Scientist: The target is a DUF982 domain-containing protein from an unclassified Mesorhizobium, with this sequence: MPITVVLNGETEEIGRVADAMDFLQRWPVDRRGPLYRTALKACGAAIAAQMSEEEAIAAFAGFARLTRVVVANDAFGVPANPEQFHKPLEK

The starting nanobody, numbered sequentially, is: QVQLQESGGGLVQAGGSLRLSCAASGNISILSIMGWYRQAPGKEREFVASIFGKGLTDYADSVKGRFTISRDNAKNTVYLQMNSLKPEDTAVYYCAVIDLLRVGSGDGPDYWGQGTQVTVSS

Computed backbone of the complex, before any changes:
């Protein structure tokens, strides 16, 4: 499910990891904190097939929501219902 | 509702080691980032380390190579192994959780522990 974000007054849709990565590369250097880094690393891991695209998009969605770039929608595009893909904690 | 309880702080000589633990009560989604922040007197709270998913970790530059974050999902517990401690690491260390499914506002962790003091003497 794509996530609609806004940056500098312009909206765009983030549907794939490539879209998220492109958005992150345009994020201001002086605002690249832990949420940014986690989203970037998750997207990179998904590209390298070390993490699912759904998990990477969830990390991006969290970054986008908590940095307030998501267009007014509390149910933003976390991959499918997380409860449907939510595994018990490993072990 | 999540409640966090830190433990493992204390006084240690420079060069020593400590292991912090943070036990979480309540339901923590697999889509949560767990981590550690610290605050020295008169300074702002700063990021130390975080862990997401099956082990995607991140560290502040000042602690890379010395600190290791890990988690035991069966116990809902996150750990911070702190090696080669320096007097500059002296601070109150806070466990924090960011719930990626949370509805609401704010740009930072959704839940905080009460903190545990770490003091590194020279």
């Amino acid at each position: 499910m794509p996530i609609t974000v806004v940056l500098n007054g312009e909206t765009e849709e983030i549907g794939r990891v490539a879209d998220a990565m492109d958005f992150l590369q345009r994020w201001p250097v002086d605002r690249r904190g832990p949420l940014y880094r986690t989203a970037l690393k998750a997207c990179g891991a998904a590209i390298a097939a070390q993490m699912s695209e759904e998990e990477a998009i969830a990390a991006f969605a969290g970054f986008a929501r908590l940095t307030r770039v998501v267009v007014a929608n509390d149910a933003f595009g976390v991959p499918a219902n997380p409860e449907q893909f939510h595994k018990p904690l490993e072990k | 509702q999540v409640q966090l309880q830190e433990s493992g702080g204390g006084l240690v000589q420079a060069g020593g080691s400590l292991r912090l633990s943070c036990a979480a009560s309540g339901n923590i989604s697999i889509l949560s980032i767990m981590g550690w922040y610290r605050q020295a007197p008169g300074k702002e709270r700063e990021f130390v380390a975080s862990i997401f998913g099956k082990g995607l970790t991140d560290y502040a530059d000042s602690v890379k190579g010395r600190f290791t974050i890990s988690r035991d999902n069966a116990k809902n517990t996150v750990y911070l192994q702190m090696n080669s401690l320096k007097p500059e690491d002296t601070a109150v260390y806070y466990c924090a959780v960011i719930d990626l499914l949370r509805v609401g506002s704010g740009d930072g962790p959704d839940y905080w522990g009460q903190g545990t003091q770490v003091t590194v003497s020279s």

Colleague: All structures and binding changes here are computed, and none is confirmed by measurement.

Scientist: Round one swaps the binder's aspartate 58 to tryptophan and glycine 104 to tyrosine. Asp58, in CDR2, forms salt bridges with target Arg37 and Lys41, while Gly104, in CDR3, grazes target Arg65. What's the verdict?

Colleague: Unfavourable, with far weaker predicted binding and no reliable placement on the target. Losing the acid beside two positive charges may be costly, though the swaps can't be separated.

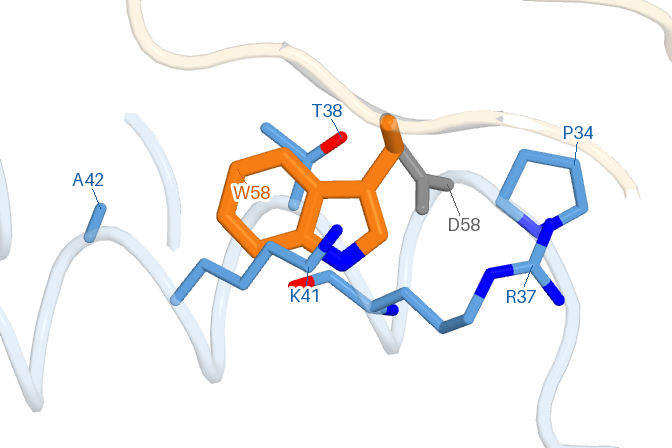
Aspartate 58 to tryptophan near target Arg37 and Lys41, with the old side chain gray, the new one orange and target residues blue. Throughout, dashed lines are the polar contacts of just the one model drawn; only those that persist from model to model count as bonds in the text.

Scientist: Take isoleucine 30 to tyrosine in CDR1 and leucine 100 to glutamine in CDR3. Ile30 has no lasting contact, and Leu100 rests on target Ala59 and Gly62. Would they disrupt binding?

Colleague: No, predicted binding looks undisturbed. The binder shifts, its Tyr30 and Phe52 reach target Glu55, and Gln100 meets target Ala58 and Gly62. Position 100 apparently tolerates a polar group.

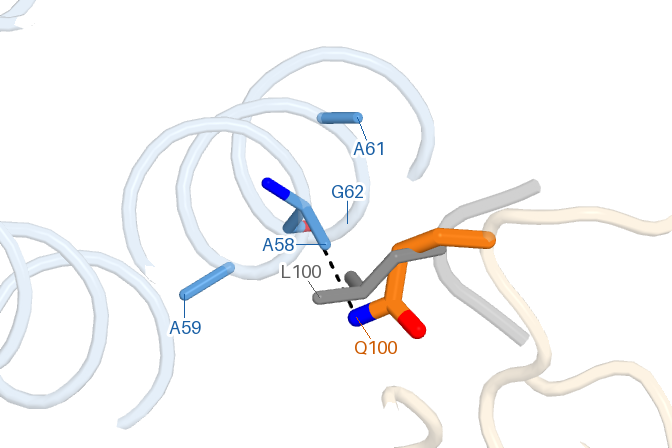
Leucine 100 to glutamine beside target Ala58, Ala59 and Gly62.

Scientist: Do leucine 31 to isoleucine and aspartate 58 to tyrosine do anything? Leu31, in CDR1, contacts target Ala58, and Asp58 has its salt bridges.

Colleague: Yes, they greatly weaken predicted binding, leaving no dependable pose. Again an aromatic ring replaces the acid, plausibly a poor trade.

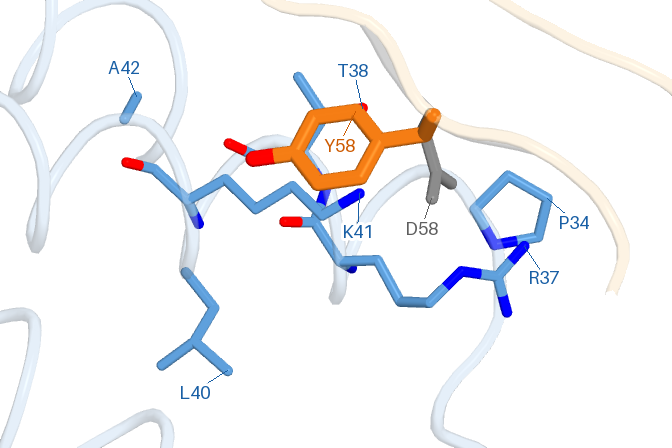
Aspartate 58 to tyrosine near target Arg37 and Lys41.

Scientist: In CDR3, Ser105 brushes target Arg68 and Asp107 brushes target Leu66. Is serine 105 to glutamine with aspartate 107 to valine worse than the running best?

Colleague: No, it is predicted to be equivalent. In a shifted pose, Gln105 skims target Asn73 and Val107 lies against target Arg68 and Gln84, without evident benefit.

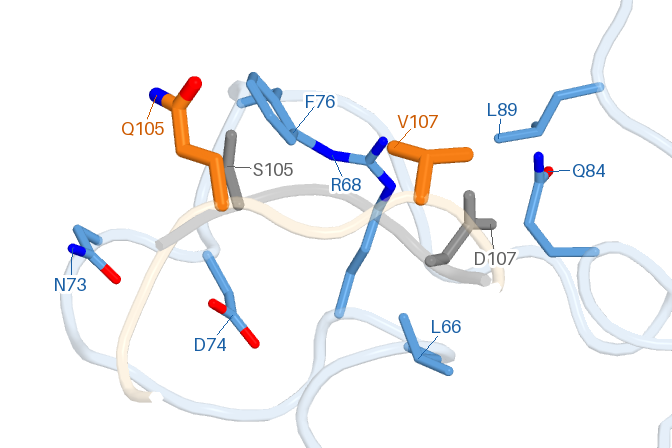
Serine 105 to glutamine and aspartate 107 to valine near target Arg68, Asn73 and Gln84.

Scientist: What's the verdict on phenylalanine 52 to threonine with leucine 101 to methionine? Phe52, in CDR2, covers target Thr38, Met51 and Ala59. Leu101, in CDR3, has no regular partner.

Colleague: Unfavourable. Predicted binding falls sharply and the pose is uncertain. Threonine probably can't fill the ring's space, though Met101 may contribute.

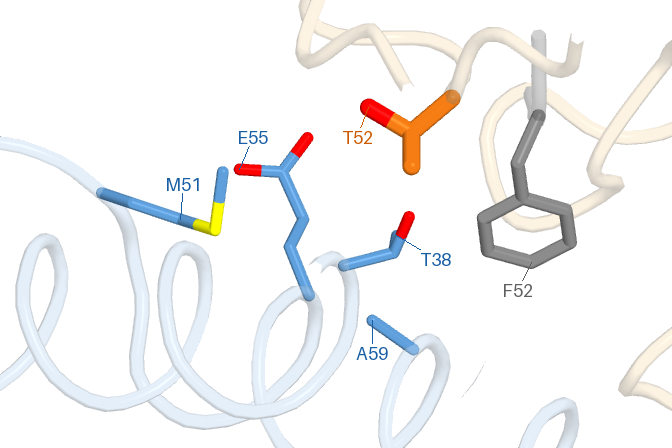
Phenylalanine 52 to threonine near target Thr38, Met51 and Ala59.

Scientist: Would leucine 100 to asparagine with proline 109 to alanine disrupt binding? Leu100 sits on target Ala59 and Gly62, while Pro109, also in CDR3, holds no contact.

Colleague: No, they enhance predicted binding, and this becomes the running best. The binder shifts, Asn100 hydrogen-bonds to the backbone of target Ala58, Ala109 grazes target Arg65, and Phe52 gains target Glu55. A short amide may suit this helix, whose small residues leave backbone accessible, but removing proline could also help.

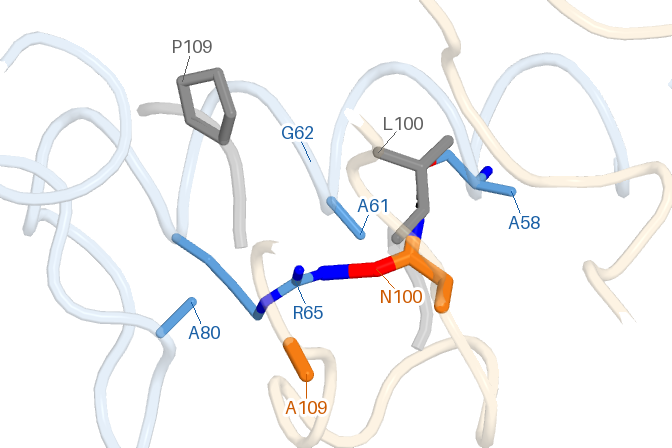
Leucine 100 to asparagine and proline 109 to alanine near target Ala58, Gly62 and Arg65.

Scientist: Do leucine 31 to histidine and aspartate 58 to proline change anything? Leu31 now touches target Glu55 and Ala58, and Asp58 keeps its salt bridges.

Colleague: Not really, the prediction is neutral, but the pose is different. His31 has no stable contact, and Pro58 lies against target Pro34, Leu35 and Thr38. That packing may compensate for the lost salt bridges.

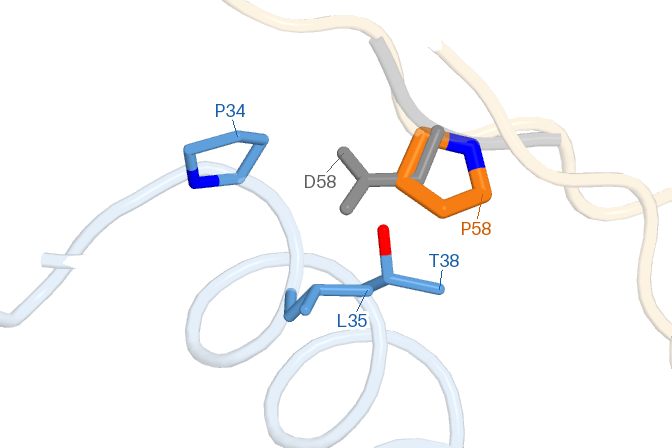
Aspartate 58 to proline beside target Pro34, Leu35 and Thr38.

Scientist: Leu56, in CDR2, leans on target Lys41 and Ala42, and Gly106, in CDR3, skims target Arg65. Is leucine 56 to phenylalanine with glycine 106 to isoleucine worse than the running best?

Colleague: Yes, it is predicted to be far worse. Phe56 moves to target Ala45 and Met51, Ile106 meets target Arg65 and Val70, and Val103 gains target Glu54. The added bulk may push the binder into a poorer fit.

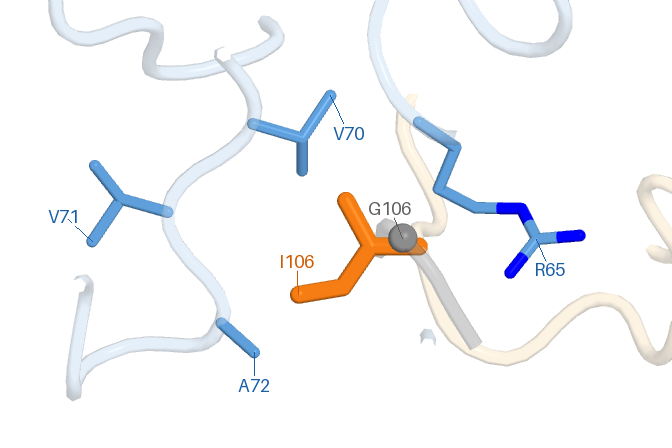
Glycine 106 to isoleucine near target Arg65 and Val70.

Scientist: What's the verdict on aspartate 58 to phenylalanine with aspartate 110 to glutamate? Asp58 pairs with target Arg37 and Lys41, and Asp110, in CDR3, contacts target Leu66.

Colleague: Unfavourable, with much weaker predicted binding and no trustworthy pose. Glu110 preserves its charge, so I suspect the ring at 58 more.

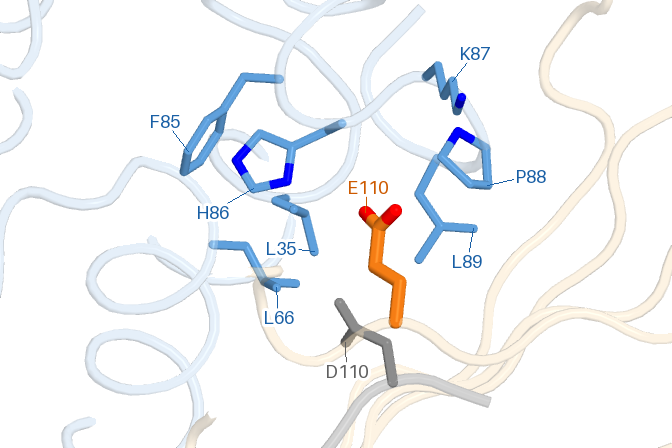
Aspartate 110 to glutamate near target Leu35 and Leu66.

Scientist: Would leucine 56 to glutamate with asparagine 100 to tryptophan disrupt binding? Leu56 touches target Lys41 and Ala42, and Asn100 bonds to target Ala58's backbone.

Colleague: Yes, severely in the prediction, which finds no settled placement. Glutamate may spoil a nonpolar contact, and tryptophan may crowd the helix.

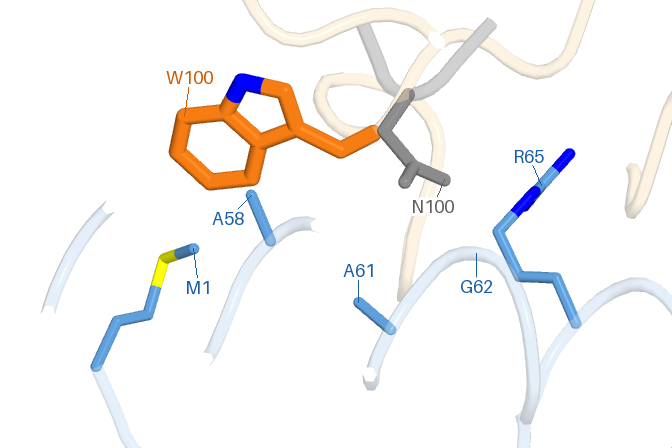
Asparagine 100 to tryptophan near target Ala58, Ala61 and Gly62.

Scientist: Do phenylalanine 52 to asparagine and aspartate 58 to tryptophan have any effect? Phe52 now spans target Thr38, Ala42, Met51, Glu55 and Ala59, and Asp58 has its charge pairs.

Colleague: Yes, predicted binding is far weaker and the pose unresolved. Losing either the broad packing or the salt bridges could explain it.

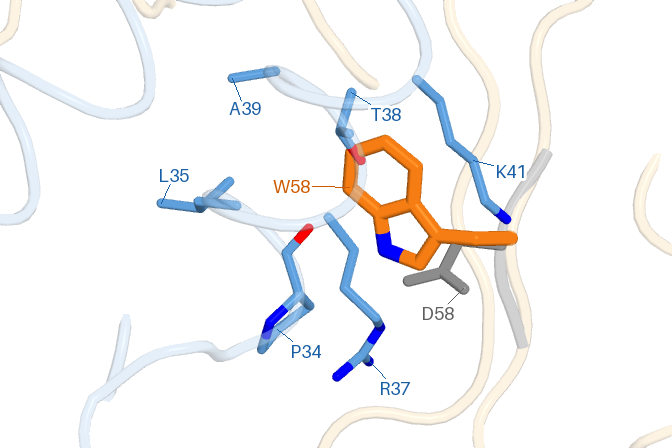
Aspartate 58 to tryptophan near target Arg37, Thr38 and Lys41.

Scientist: Is phenylalanine 52 to leucine with threonine 57 to isoleucine worse than the running best? Phe52 covers that same patch, and Thr57, in CDR2, makes a backbone hydrogen bond to target Lys41.

Colleague: Yes, far worse by prediction, with no credible pose. Hydrophobicity alone may not replace a flat ring, although Ile57 could also disturb the loop.

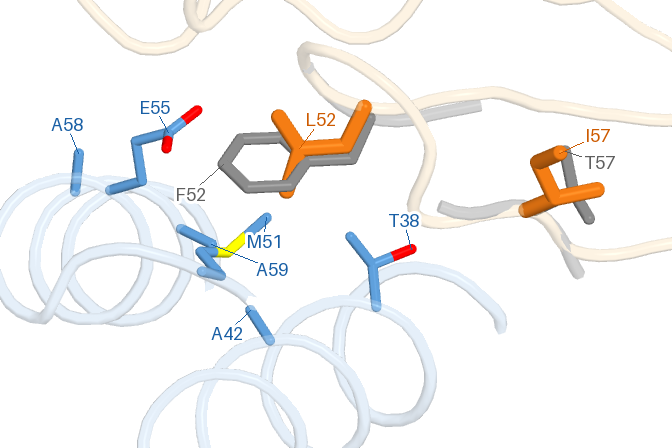
Phenylalanine 52 to leucine and threonine 57 to isoleucine near target Thr38, Ala42 and Met51.

Scientist: What's the verdict on leucine 56 to phenylalanine with glycine 106 to proline? Leu56 contacts target Lys41 and Ala42, and Gly106 brushes target Arg65.

Colleague: Unfavourable. Predicted binding drops steeply, without a reliable pose. Both Phe56 variants also replace Gly106, so crowding and lost flexibility remain competing explanations.

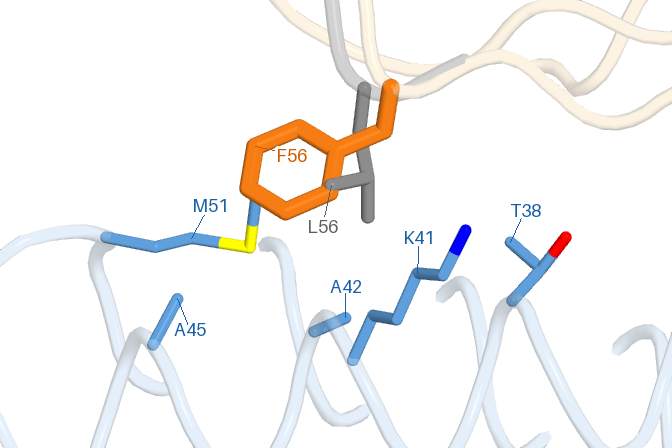
Leucine 56 to phenylalanine near target Lys41, Ala42 and Met51.

Scientist: Would aspartate 58 to alanine with glycine 108 to aspartate disrupt binding? Asp58 has its salt bridges, and Gly108, in CDR3, grazes target Arg65.

Colleague: Yes, predicted binding is badly disrupted and the placement unclear. Alanine adds no bulk, which suggests the missing charge matters, though Asp108 is also new.

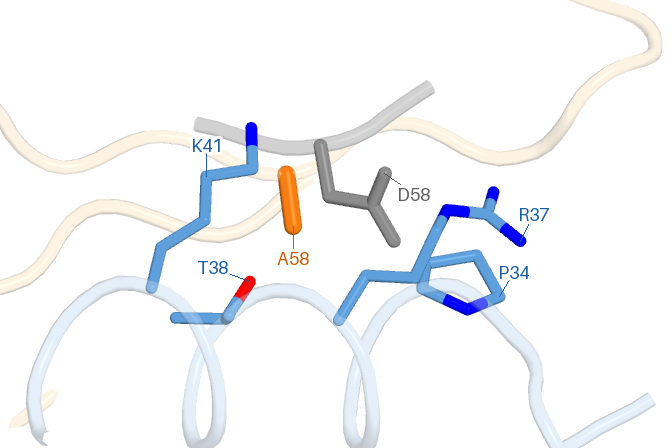
Aspartate 58 to alanine near target Arg37 and Lys41.

Scientist: Do asparagine 100 to alanine and glycine 106 to proline do anything? Asn100 bonds to target Ala58, and Gly106 skims target Arg65.

Colleague: Yes, they weaken predicted binding. The pose shifts, Ala100 touches target Ala58 without the hydrogen bond, and Pro106 keeps no contact. The missing amide or a stiffer loop could be responsible.

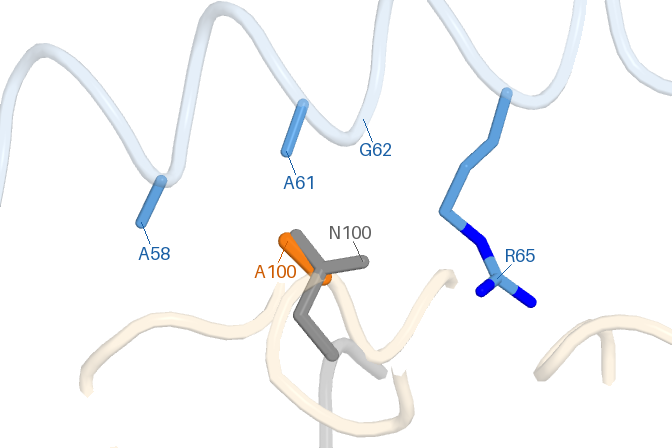
Asparagine 100 to alanine beside target Ala58 and Gly62.

Scientist: In CDR3, Arg102 currently has no lasting contact and Val103 touches target Ala58. Is arginine 102 to lysine with valine 103 to glutamine worse than the running best?

Colleague: No, it is predicted to be better, and both swaps are kept. In a shifted pose, Lys102's backbone hydrogen-bonds to target Arg65, which Gln103 grazes. That bond may help, but it brings like charges together, so the contacts explain the gain only partly.

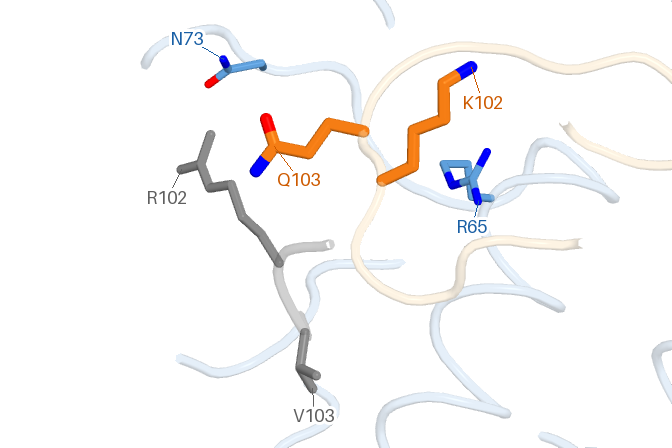
Arginine 102 to lysine and valine 103 to glutamine near target Arg65 and Asn73.

Scientist: What's the verdict on aspartate 107 to isoleucine with glycine 108 to aspartate? Asp107 now has no steady partner, and Gly108 brushes target Leu35, Leu66 and Leu89.

Colleague: Favourable: predicted binding improves, giving a new running best. Ile107 nestles against target Arg68 and Pro88 and forms a backbone hydrogen bond with target Leu89, while Asp108 only grazes target Leu66 and Leu89. Framework Glu44 gains a salt bridge to target Lys87, and a backbone bond to target Arg65 passes from Gly104 to Gly106. The pair seems to secure the target's tail.

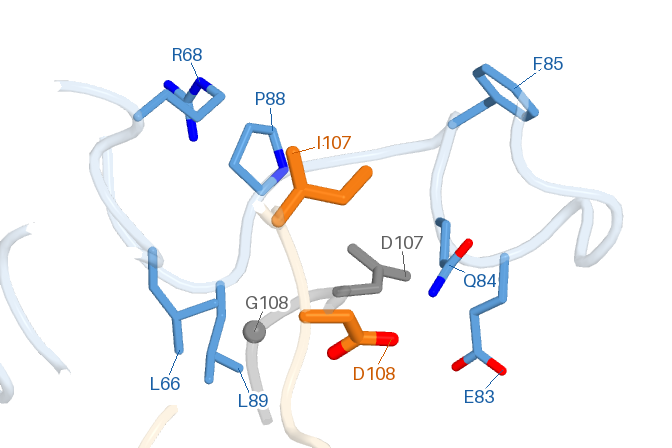
Aspartate 107 to isoleucine and glycine 108 to aspartate near target Arg68, Pro88 and Leu89.

Scientist: Would asparagine 100 to arginine with glycine 104 to asparagine disrupt binding? Asn100 now rests on target Ala58 and Gly62, and Gly104 skims target Arg65 and Val70.

Colleague: Yes, predicted binding suffers greatly. Arg100 retains only target Ala58, and Asn104 holds no contact. The binder shifts, and framework Tyr37 and Glu44 lose target Leu89 and Lys87. A long cation may fit poorly near target Arg65, or the loop may need its glycine.

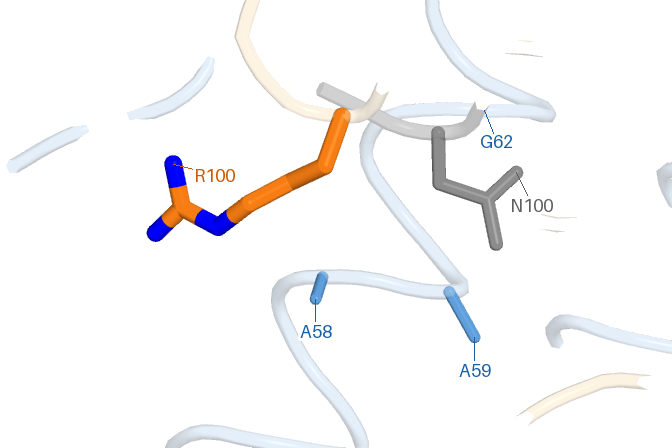
Asparagine 100 to arginine near target Ala58, Ala59 and Gly62.

Scientist: Is isoleucine 98 to leucine with asparagine 100 to leucine worse than the running best? Ile98, in CDR3, contacts target Leu35, Leu66 and Leu89, and Asn100 contacts target Ala58 and Gly62.

Colleague: Yes, it is predicted to be far worse. Leu98 touches target Gly62 and Leu66, and Leu100 touches target Ala58 and Ala59. Leu31 loses target Ala58, and Glu44 loses target Lys87. Isoleucine's branching may fit the leucine cluster better, though undoing Asn100 could matter too.

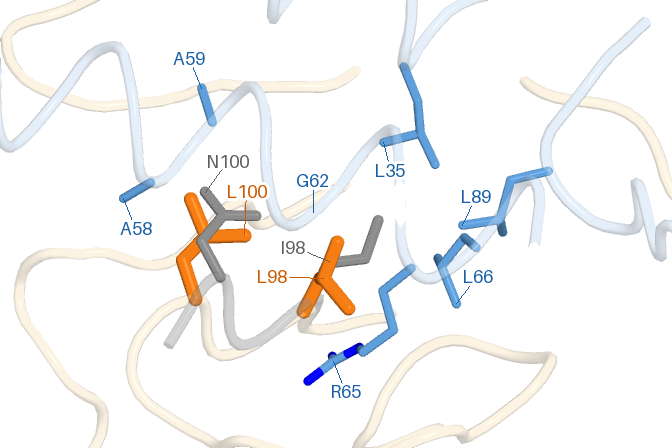
Isoleucine 98 to leucine and asparagine 100 to leucine near target Leu35, Ala58, Leu66 and Leu89.

Scientist: Which design comes out best overall?

Colleague: The one carrying Asn100, Lys102, Gln103, Ile107, Asp108 and Ala109, all in CDR3. It is predicted to bind far better than the start, with a confidently modelled interface: QVQLQESGGGLVQAGGSLRLSCAASGNISILSIMGWYRQAPGKEREFVASIFGKGLTDYADSVKGRFTISRDNAKNTVYLQMNSLKPEDTAVYYCAVIDNLKQGSGIDADYWGQGTQVTVSS

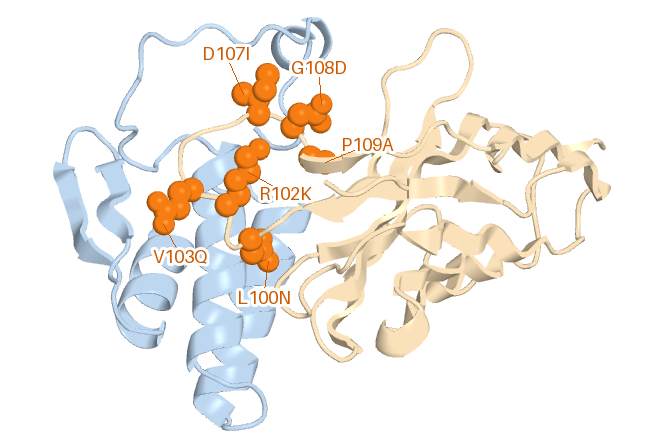
The final complex, with the target pale blue, the binder pale orange and the changed side chains as orange spheres.

Scientist: So what does this target want from a binder?

Colleague: Every swap comes paired, so single positions are inferences. In CDR2, the predictions favour an aromatic ring at 52 over target Thr38 and Met51, leucine at 56, and aspartate at 58 facing target Arg37 and Lys41. The only replacement at 58 that holds level is proline, in a different pose.

In CDR3, they favour isoleucine at 98 against the target's leucines, a short amide at 100 against its helix, and backbone hydrogen bonds from 99, 102 and 106 to target Arg65, which also pairs with the binder's Asp110. Isoleucine at 107, with framework Tyr37 and Glu44, engages the target's tail from Lys87 to Leu89.

They argue against smaller side chains at 52, aromatics at 56 or 58, tryptophan or arginine at 100, and replacing the glycines at 104 and 106.